Designing an antibody against a COG2929 protein

A tryptophan stands out on one strand of this target, with a pair of phenylalanines on a nearby helix and a run of acidic residues further along the site. The protein is COG2929 from an Anaerolineales bacterium, possibly just one domain of it, and the binder is an antibody Fv. Every structure and binding effect described here is a computational prediction, with no experimental measurement behind it.

Target sequence: MNEIYHYQGINFEWDAEKDYHNQKKHGVQFRSACDLFFDPFLMTDEDWFVEGERRHHVIGITKNWQIMFVAFVWRGETIRLISARIATNIERKRYERG

Starting antibody: VH: EVQLQESGPGLVQPSQSLSITCTVSGFSFKLVQDHWVRQSPGKGLEWLGVILENGATFYNAAFISRLSISKDNSKSQVFFKMNSLQTNDTAIYFCVRSVLARIDDDYWGQGTLVTVSA VL: DVLMTQTPLSLPVSLGDQASISCRSSQTLVGFLGNNRLEWYLQKPGQSPKLLIYKASNRLSGVPDRFSGSGSGTDFTLKISRVEAADLGVYYCFQNLYRPYTFGGGTKLEIK

Modelled complex:
Amino acid sequence: MNEIYHYQGINFEWDAEKDYHNQKKHGVQFRSACDLFFDPFLMTDEDWFVEGERRHHVIGITKNWQIMFVAFVWRGETIRLISARIATNIERKRYERG
Amino acid sequence: EVQLQESGPGLVQPSQSLSITCTVSGFSFKLVQDHWVRQSPGKGLEWLGVILENGATFYNAAFISRLSISKDNSKSQVFFKMNSLQTNDTAIYFCVRSVLARIDDDYWGQGTLVTVSA
Amino acid sequence: DVLMTQTPLSLPVSLGDQASISCRSSQTLVGFLGNNRLEWYLQKPGQSPKLLIYKASNRLSGVPDRFSGSGSGTDFTLKISRVEAADLGVYYCFQNLYRPYTFGGGTKLEIK
Repeated sequence: MNEIYHYQGINFEWDAEKDYHNQKKHGVQFRSACDLFFDPFLMTDEDWFVEGERRHHVIGITKNWQIMFVAFVWRGETIRLISARIATNIERKRYERG
Repeated sequence: EVQLQESGPGLVQPSQSLSITCTVSGFSFKLVQDHWVRQSPGKGLEWLGVILENGATFYNAAFISRLSISKDNSKSQVFFKMNSLQTNDTAIYFCVRSVLARIDDDYWGQGTLVTVSA
Repeated sequence: DVLMTQTPLSLPVSLGDQASISCRSSQTLVGFLGNNRLEWYLQKPGQSPKLLIYKASNRLSGVPDRFSGSGSGTDFTLKISRVEAADLGVYYCFQNLYRPYTFGGGTKLEIK
């Protein structure tokens, strides 16, 4: 089941079951990760998953001062969240250096 | 089709300010980043700064004391202002739009020549 | 700032020749997922730069396969296997990993 969330003029979406498992595994709700996309210091990189879908990764900070690692794809003008977790120490150091 | 068009003064005297407007059309994406790049005989291509969707700005440290980037989303316009021009600021100035995490979606304006001469 | 050094500054060729352009960065350009954040642009006279290659080796859609990018970390190469008249102009490498983003000094590909 897809959930849709409008935040600051951007449409976000995700699979509700994946959000549930993400909460159990990482202690993070997808909704709480959305404001990261408005971090002016956001770091981006791209991963190739399977032909036909580009998965993007970002490291950024939320309003709650958590540095997070988020995977997403673009679906037209909508951001589809795939996973979200708190950044590792190595990832945090890269974010703070950049 | 996406188009960026710079509009600037052409000729500026030393010590004066430069203002350039970038007008964007045909664009529907969100989370855009608007960069400014210049090209001069002495320094080649230089990235000057960027304004993000939310208005946050980053400037190249070499220009930070005299550069200001702003925008008006309702008019689809991005504004570039640089103070205290000298003759070595003579360059072609470009606006460039990108979308967050979309490397192959960058759009360049045609550039506008600014000549700084007494 | 990341210094980008291109060689040669000028590359005279005959049509049909292979051309090779080198770009070296003062810092590694490998992002947090292992991608090389290095791009190649071609600028023809009177035009804005046009992207050819992103992530060091990926051709932009519509770019002929005679263009190939290679390298990683700090050393990168653009090769053109059979130069055509449409390939003439100035080539720039560009890093987009660290702000301020920086360009190489350019390589002018021109007829002998």

The prefixes H: and L: mark the antibody's heavy and light chains, each numbered sequentially, and residues without a prefix belong to the target. At the start, the heavy chain covers the tryptophan, W74, along with F38, P40 and F41, while CDR-L1 lies against the stretch around D45. Each mutant is built on the best design so far, the incumbent, and compared with it.

1. H:A101M with L:L33N is strongly disfavored by the calculation. In CDR-H3, H:A101 touches H56 and hydrogen-bonds to it through its backbone. In CDR-L1, L:L33 makes a backbone bond to D45 and rests against D45, E46, D47, H57 and F69. The mutant cannot be placed reliably, so its contacts are unknown. Methionine may crowd a tight spot, or asparagine may replace leucine's greasy surface poorly. Neither change is kept.

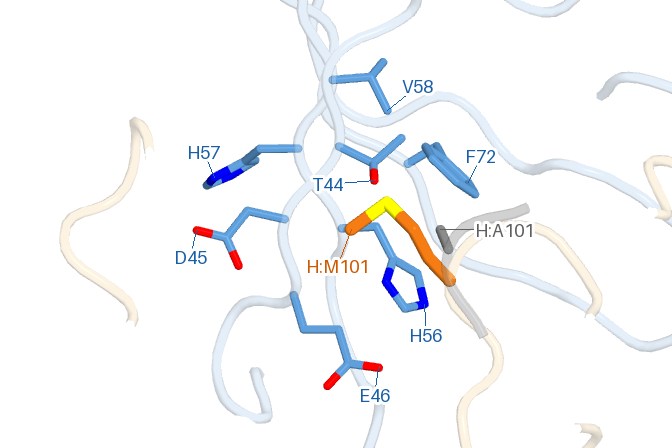
H:A101M near target T44, H56 and F72, with the old side chain gray, the new one orange and target residues blue. Each close-up shows one of several predicted models, with close polar atoms joined by dashes; some don't hold up in repeat predictions, and the text doesn't count them.

2. L:R37H reduces predicted binding, and the incumbent stays. This CDR-L1 arginine hydrogen-bonds to the backbone of T44, whereas the shorter histidine only leans on D45. H:F58 also loses touch with P40. Giving up a hydrogen bond without forming another may be the cost.

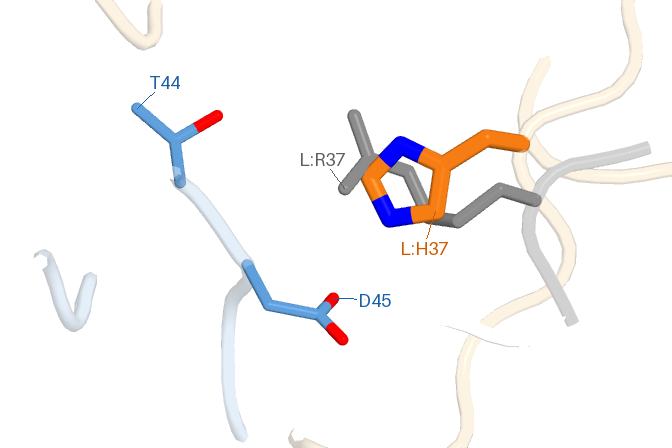
L:R37H beside target T44 and D45.

3. L:Y98K comes out ahead in the prediction and becomes the incumbent. Neither tyrosine nor lysine at this CDR-L3 position holds a steady contact with the target. Elsewhere, H:A101 takes over from H:L100 against T44, and L:L33 leaves E46. These small shifts offer no clear explanation for the gain.

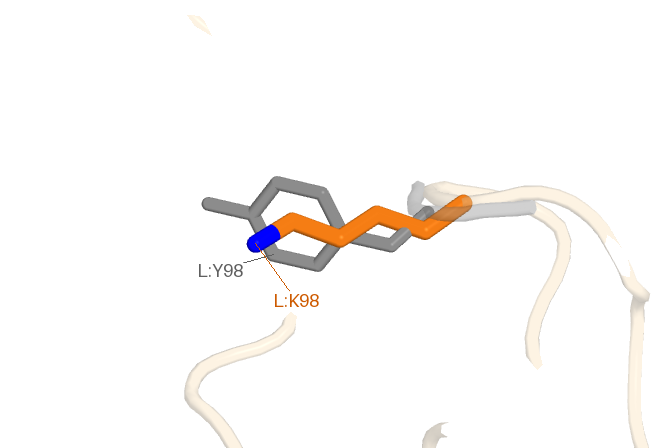
L:Y98K, with no target residue close enough to draw.

4. With H:N54L, H:D105F and L:R37H, the modelled interface improves, and all three are carried forward. In CDR-H2, position 54 trades a hydrogen bond to the F38 backbone for packing against F38, a natural partner for leucine. Position 105 in CDR-H3 has no stable target contact either way. L:H37 again gives up the T44 bond, but this time hydrogen-bonds to D45 as well as touching it. H:A101 leaves T44, and the H:D104 salt bridge to R54 disappears. No single change can take the credit, especially as L:R37H was disfavored alone.

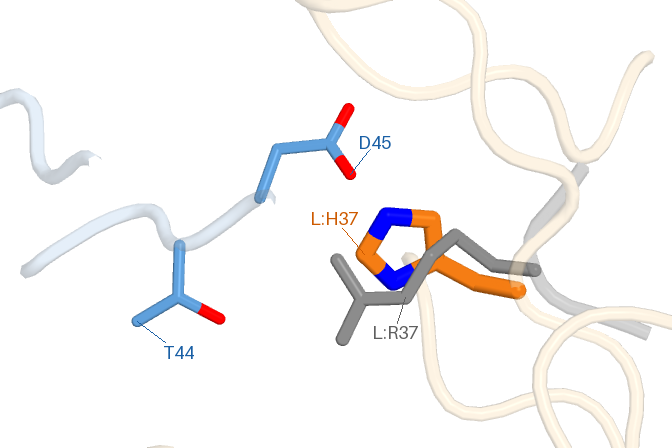
L:R37H with target T44 and D45.

5. H:K30N is predicted to bind worse and is dropped. Both side chains touch I10 from CDR-H1, but the neighbors rearrange. H:L31 loses F37 and W74, and H:A101 loses its backbone bond to H56. New contacts, from H:F29 to W74, H:L100 to F37 and H:A101 to T44, apparently do not compensate. Lysine's longer chain may help keep the loop seated.

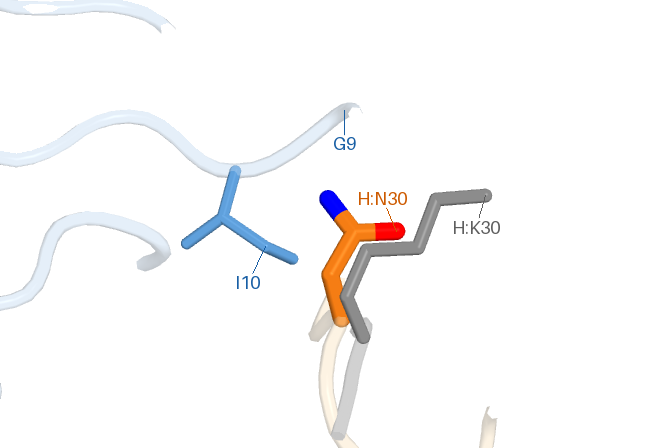
H:K30N next to target G9 and I10.

6. H:D34V with H:L100I is favored by the calculation, giving a new incumbent. Position 34 in CDR-H1 has no lasting target contact before or after. In CDR-H3, isoleucine keeps the backbone bond to W74 but packs against F37, where leucine met L42 and T44. CDR-H1 shifts toward E77: H:F27 and H:L31 now touch it, and H:S28 bonds to it through its backbone instead. H:K30 leaves I10, and H:L31 leaves F37. The gain could reflect a better hydrophobic fit, removal of a charge within the antibody, or both.

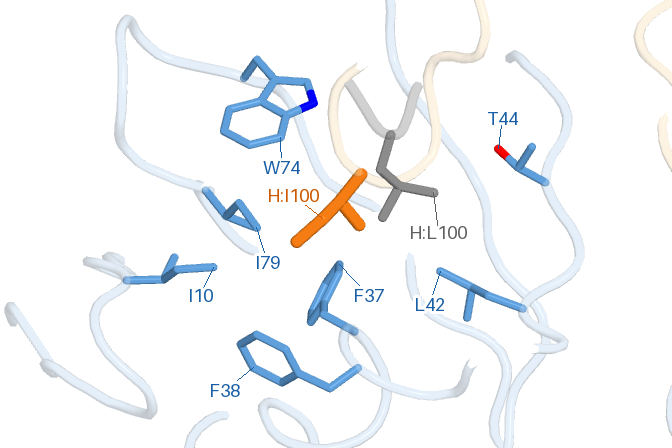
H:L100I among target F37, L42, T44 and W74.

7. L:V30A with L:K55H leaves predicted binding unchanged, so neither is adopted. Position 30 in CDR-L1 makes no steady contact in either form. In CDR-L2, histidine still touches E46 but gives up lysine's salt bridge to it, and L:N35 loses its bond to the E46 backbone. Lysine also sits close to the positive R54, so lost attraction and relieved repulsion may roughly cancel.

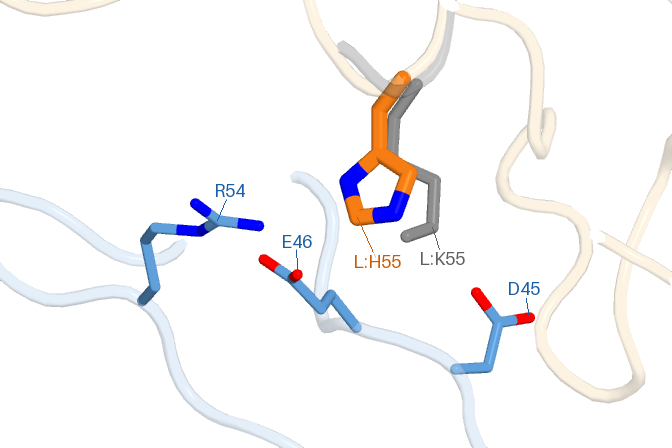
L:K55H near target E46 and R54.

8. H:L31S comes out level in the prediction, and leucine stays. That CDR-H1 leucine rests on I10, W74 and E77, while the small, polar serine reaches only I10. L:N35 also parts from W48. The extra packing at position 31 seems to add little.

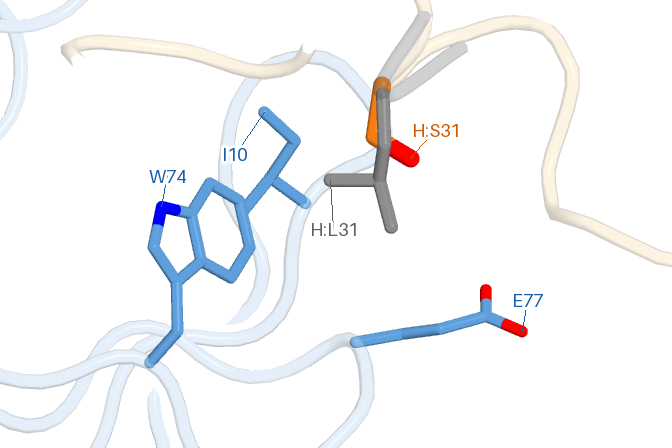
H:L31S with target I10, W74 and E77.

9. For H:F58M the calculation shows no real preference, and the incumbent holds. Methionine covers P40 and F41 from CDR-H2 just as phenylalanine does, although L:N35 loses W48. This patch appears to accept a flexible hydrophobic chain as readily as a ring.

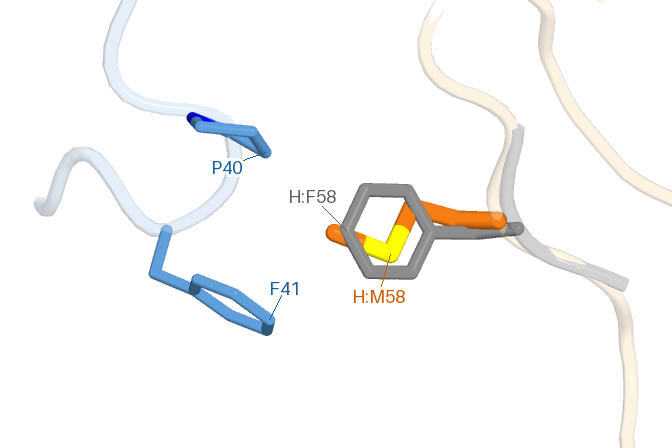
H:F58M against target P40 and F41.

10. H:L31M is predicted to bind about as well as the incumbent and is not retained. Methionine preserves leucine's contacts with I10, W74 and E77, while H:S28 loses its backbone bond to E77. Together with the serine result, this suggests a tolerant position.

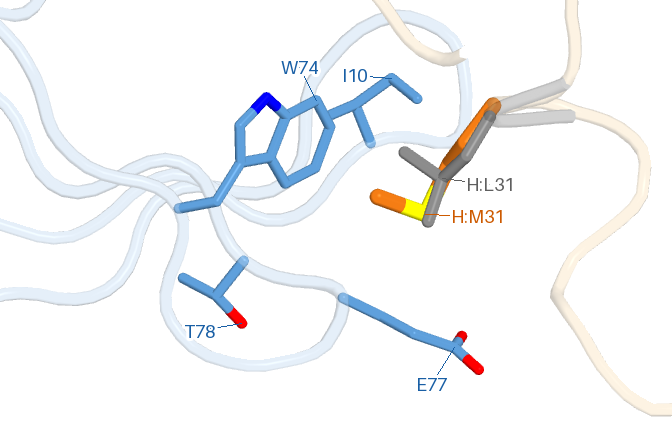
H:L31M beside target I10, W74 and E77.

11. L:G31E leaves the modelled interface no better or worse, so glycine remains. In CDR-L1, glycine only grazes D45, whereas glutamate lies against it and forms a salt bridge with R94. L:N35 gains packing and a backbone bond with D45, and L:H37 trades its D45 packing for a bond to the T44 backbone. L:F32 loses its backbone bond to D45. That loss, or the acid placed beside another acid, may offset the salt bridge.

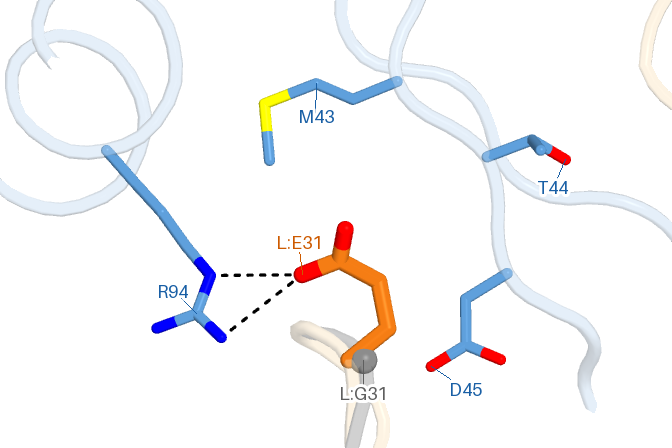
L:G31E near target D45 and R94.

12. With H:I100V, predicted binding is essentially unchanged, and isoleucine is kept. Valine maintains the F37 contact and the backbone bond to W74, and also packs against W74. This hydrophobic spot seems equally suited to either beta-branched side chain.

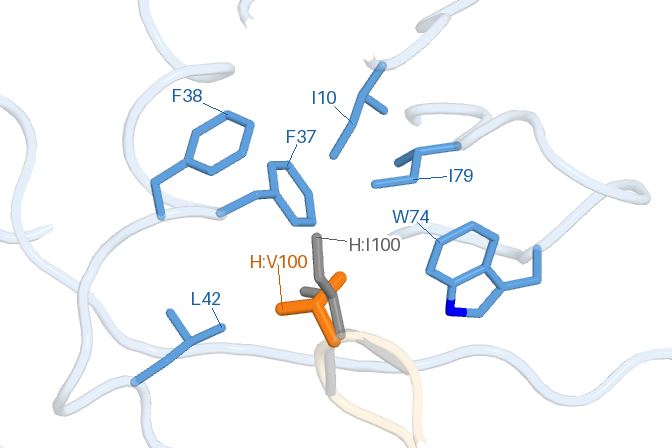
H:I100V among target F37, F38 and W74.

13. L:G34I, L:N35R and L:Y54D come out far behind in the prediction, and all are discarded. In CDR-L1, isoleucine keeps glycine's backbone bond to D45 and adds contact with W48. Arginine retains W48, lies along E46 and bonds to the backbone of D47 instead of E46. In the framework, aspartate replaces tyrosine's packing on R54 with a salt bridge. L:G31 gains a backbone bond to R94 and L:L33 reaches F69, but H:I100 loses its bond to W74 and H:R102 leaves R54. The bulkier loop may displace CDR-H3, though no one change can be blamed.

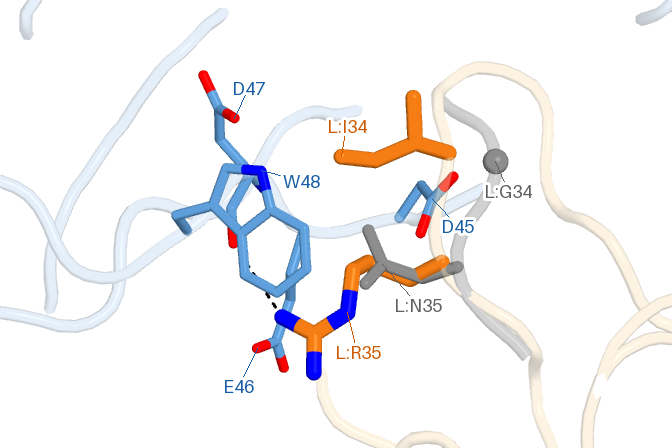
L:N35R and L:G34I beside target D45, E46, D47 and W48.

14. After L:F32V, the modelled interface deteriorates sharply, and phenylalanine stays. Its ring reaches from CDR-L1 into a pocket lined by M43, T44, D45, H57, V58, I59, F69 and R94. Valine touches only I59 and R94, despite keeping the backbone bond to D45 and adding one to R94. The backbone bonds from H:A101 to T44 and from L:G34 to D45 also go, as does the L:N35 contact with W48. Valine is probably too small to fill the pocket and anchor the loop.

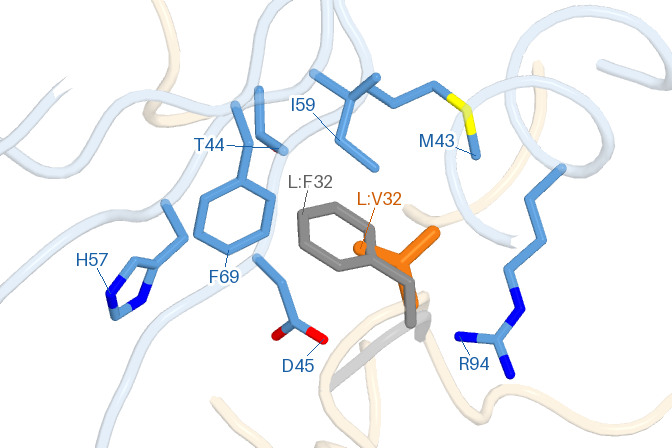
L:F32V amid target M43, H57, I59, F69 and R94.

15. L:Y54L is neither favored nor disfavored by the calculation and is set aside. This framework position swaps tyrosine's contact with R54 for leucine's with W48. L:L33 gains F69 and L:N35 gains D45 while losing W48, and H:D104 moves near the like-charged E46. The backbone bonds from H:I100 to W74 and from L:G34 to D45 vanish. Losing the W74 bond is therefore unlikely to explain mutant 13 by itself.

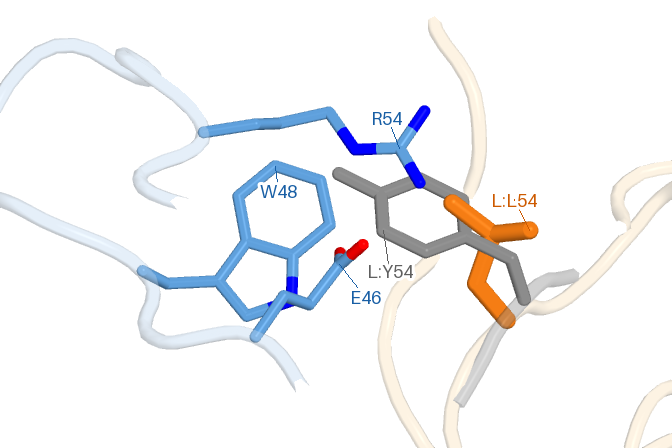
L:Y54L near target E46, W48 and R54.

16. H:L54S with H:I100L is predicted to bind worse, leaving the incumbent in place. Serine in CDR-H2 loses the F38 contact and makes no steady replacement. Leucine at position 100 keeps F37 and the W74 backbone bond and also packs on W74, while L:R99 loses its bond to the P40 backbone. Uncovering F38 is a plausible cause, but the two changes are not tested separately.

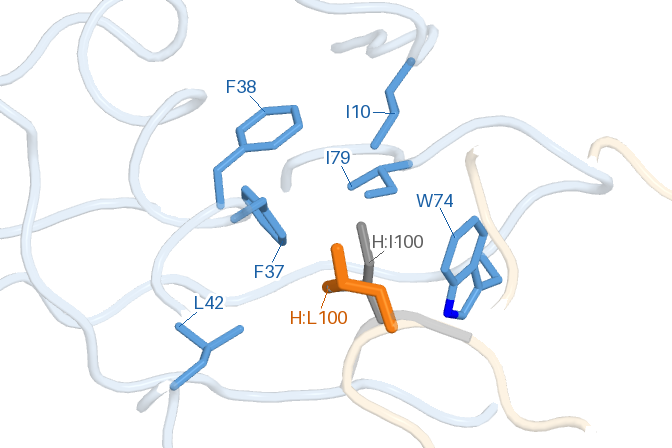
H:I100L among target F37, F38 and W74.

The best design overall is mutant 6, which carries H:D34V, H:N54L, H:L100I, H:D105F, L:R37H and L:Y98K. It is predicted to bind far better than the starting antibody, and its interface is modelled with confidence.

Final antibody: VH: EVQLQESGPGLVQPSQSLSITCTVSGFSFKLVQVHWVRQSPGKGLEWLGVILELGATFYNAAFISRLSISKDNSKSQVFFKMNSLQTNDTAIYFCVRSVIARIDFDYWGQGTLVTVSA VL: DVLMTQTPLSLPVSLGDQASISCRSSQTLVGFLGNNHLEWYLQKPGQSPKLLIYKASNRLSGVPDRFSGSGSGTDFTLKISRVEAADLGVYYCFQNLKRPYTFGGGTKLEIK

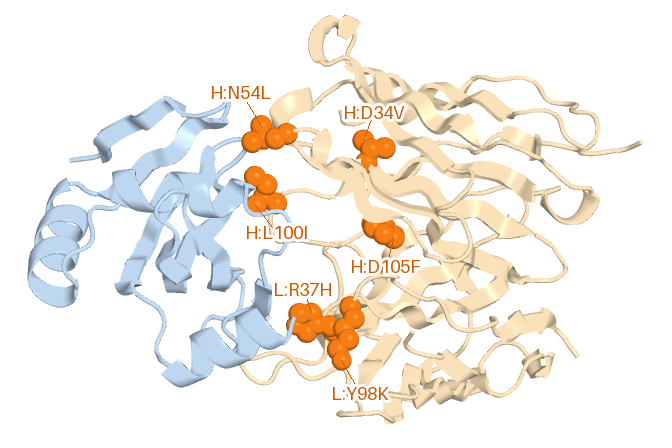
The whole final complex, with the target pale blue, the antibody pale orange and side chains that differ from the start as orange spheres.

So what does this target want? Most clearly, the predictions favor a large hydrophobic side chain such as phenylalanine at L:32, filling the pocket beside H57, I59 and F69. Around it, CDR-L1 holds D45 through backbone bonds and L:H37, a histidine that is favored only alongside other changes.

On the heavy chain, the predictions favor hydrophobic cover: isoleucine or valine at H:100 against F37, phenylalanine or methionine at H:58 over P40 and F41, and probably leucine at H:54 against F38. H:31 is forgiving, while H:30 does better as lysine than as asparagine. L:K98, H:V34 and H:F105 belong to the favored design without steady target contacts, so their roles remain uncertain.

The calculations argue against shrinking L:F32 to valine, combining H:A101M with L:L33N, or enlarging L:34 and L:35 alongside L:Y54D. They also give no reason to chase salt bridges, since the mutants that add one to R94 or R54 bring no predicted gain.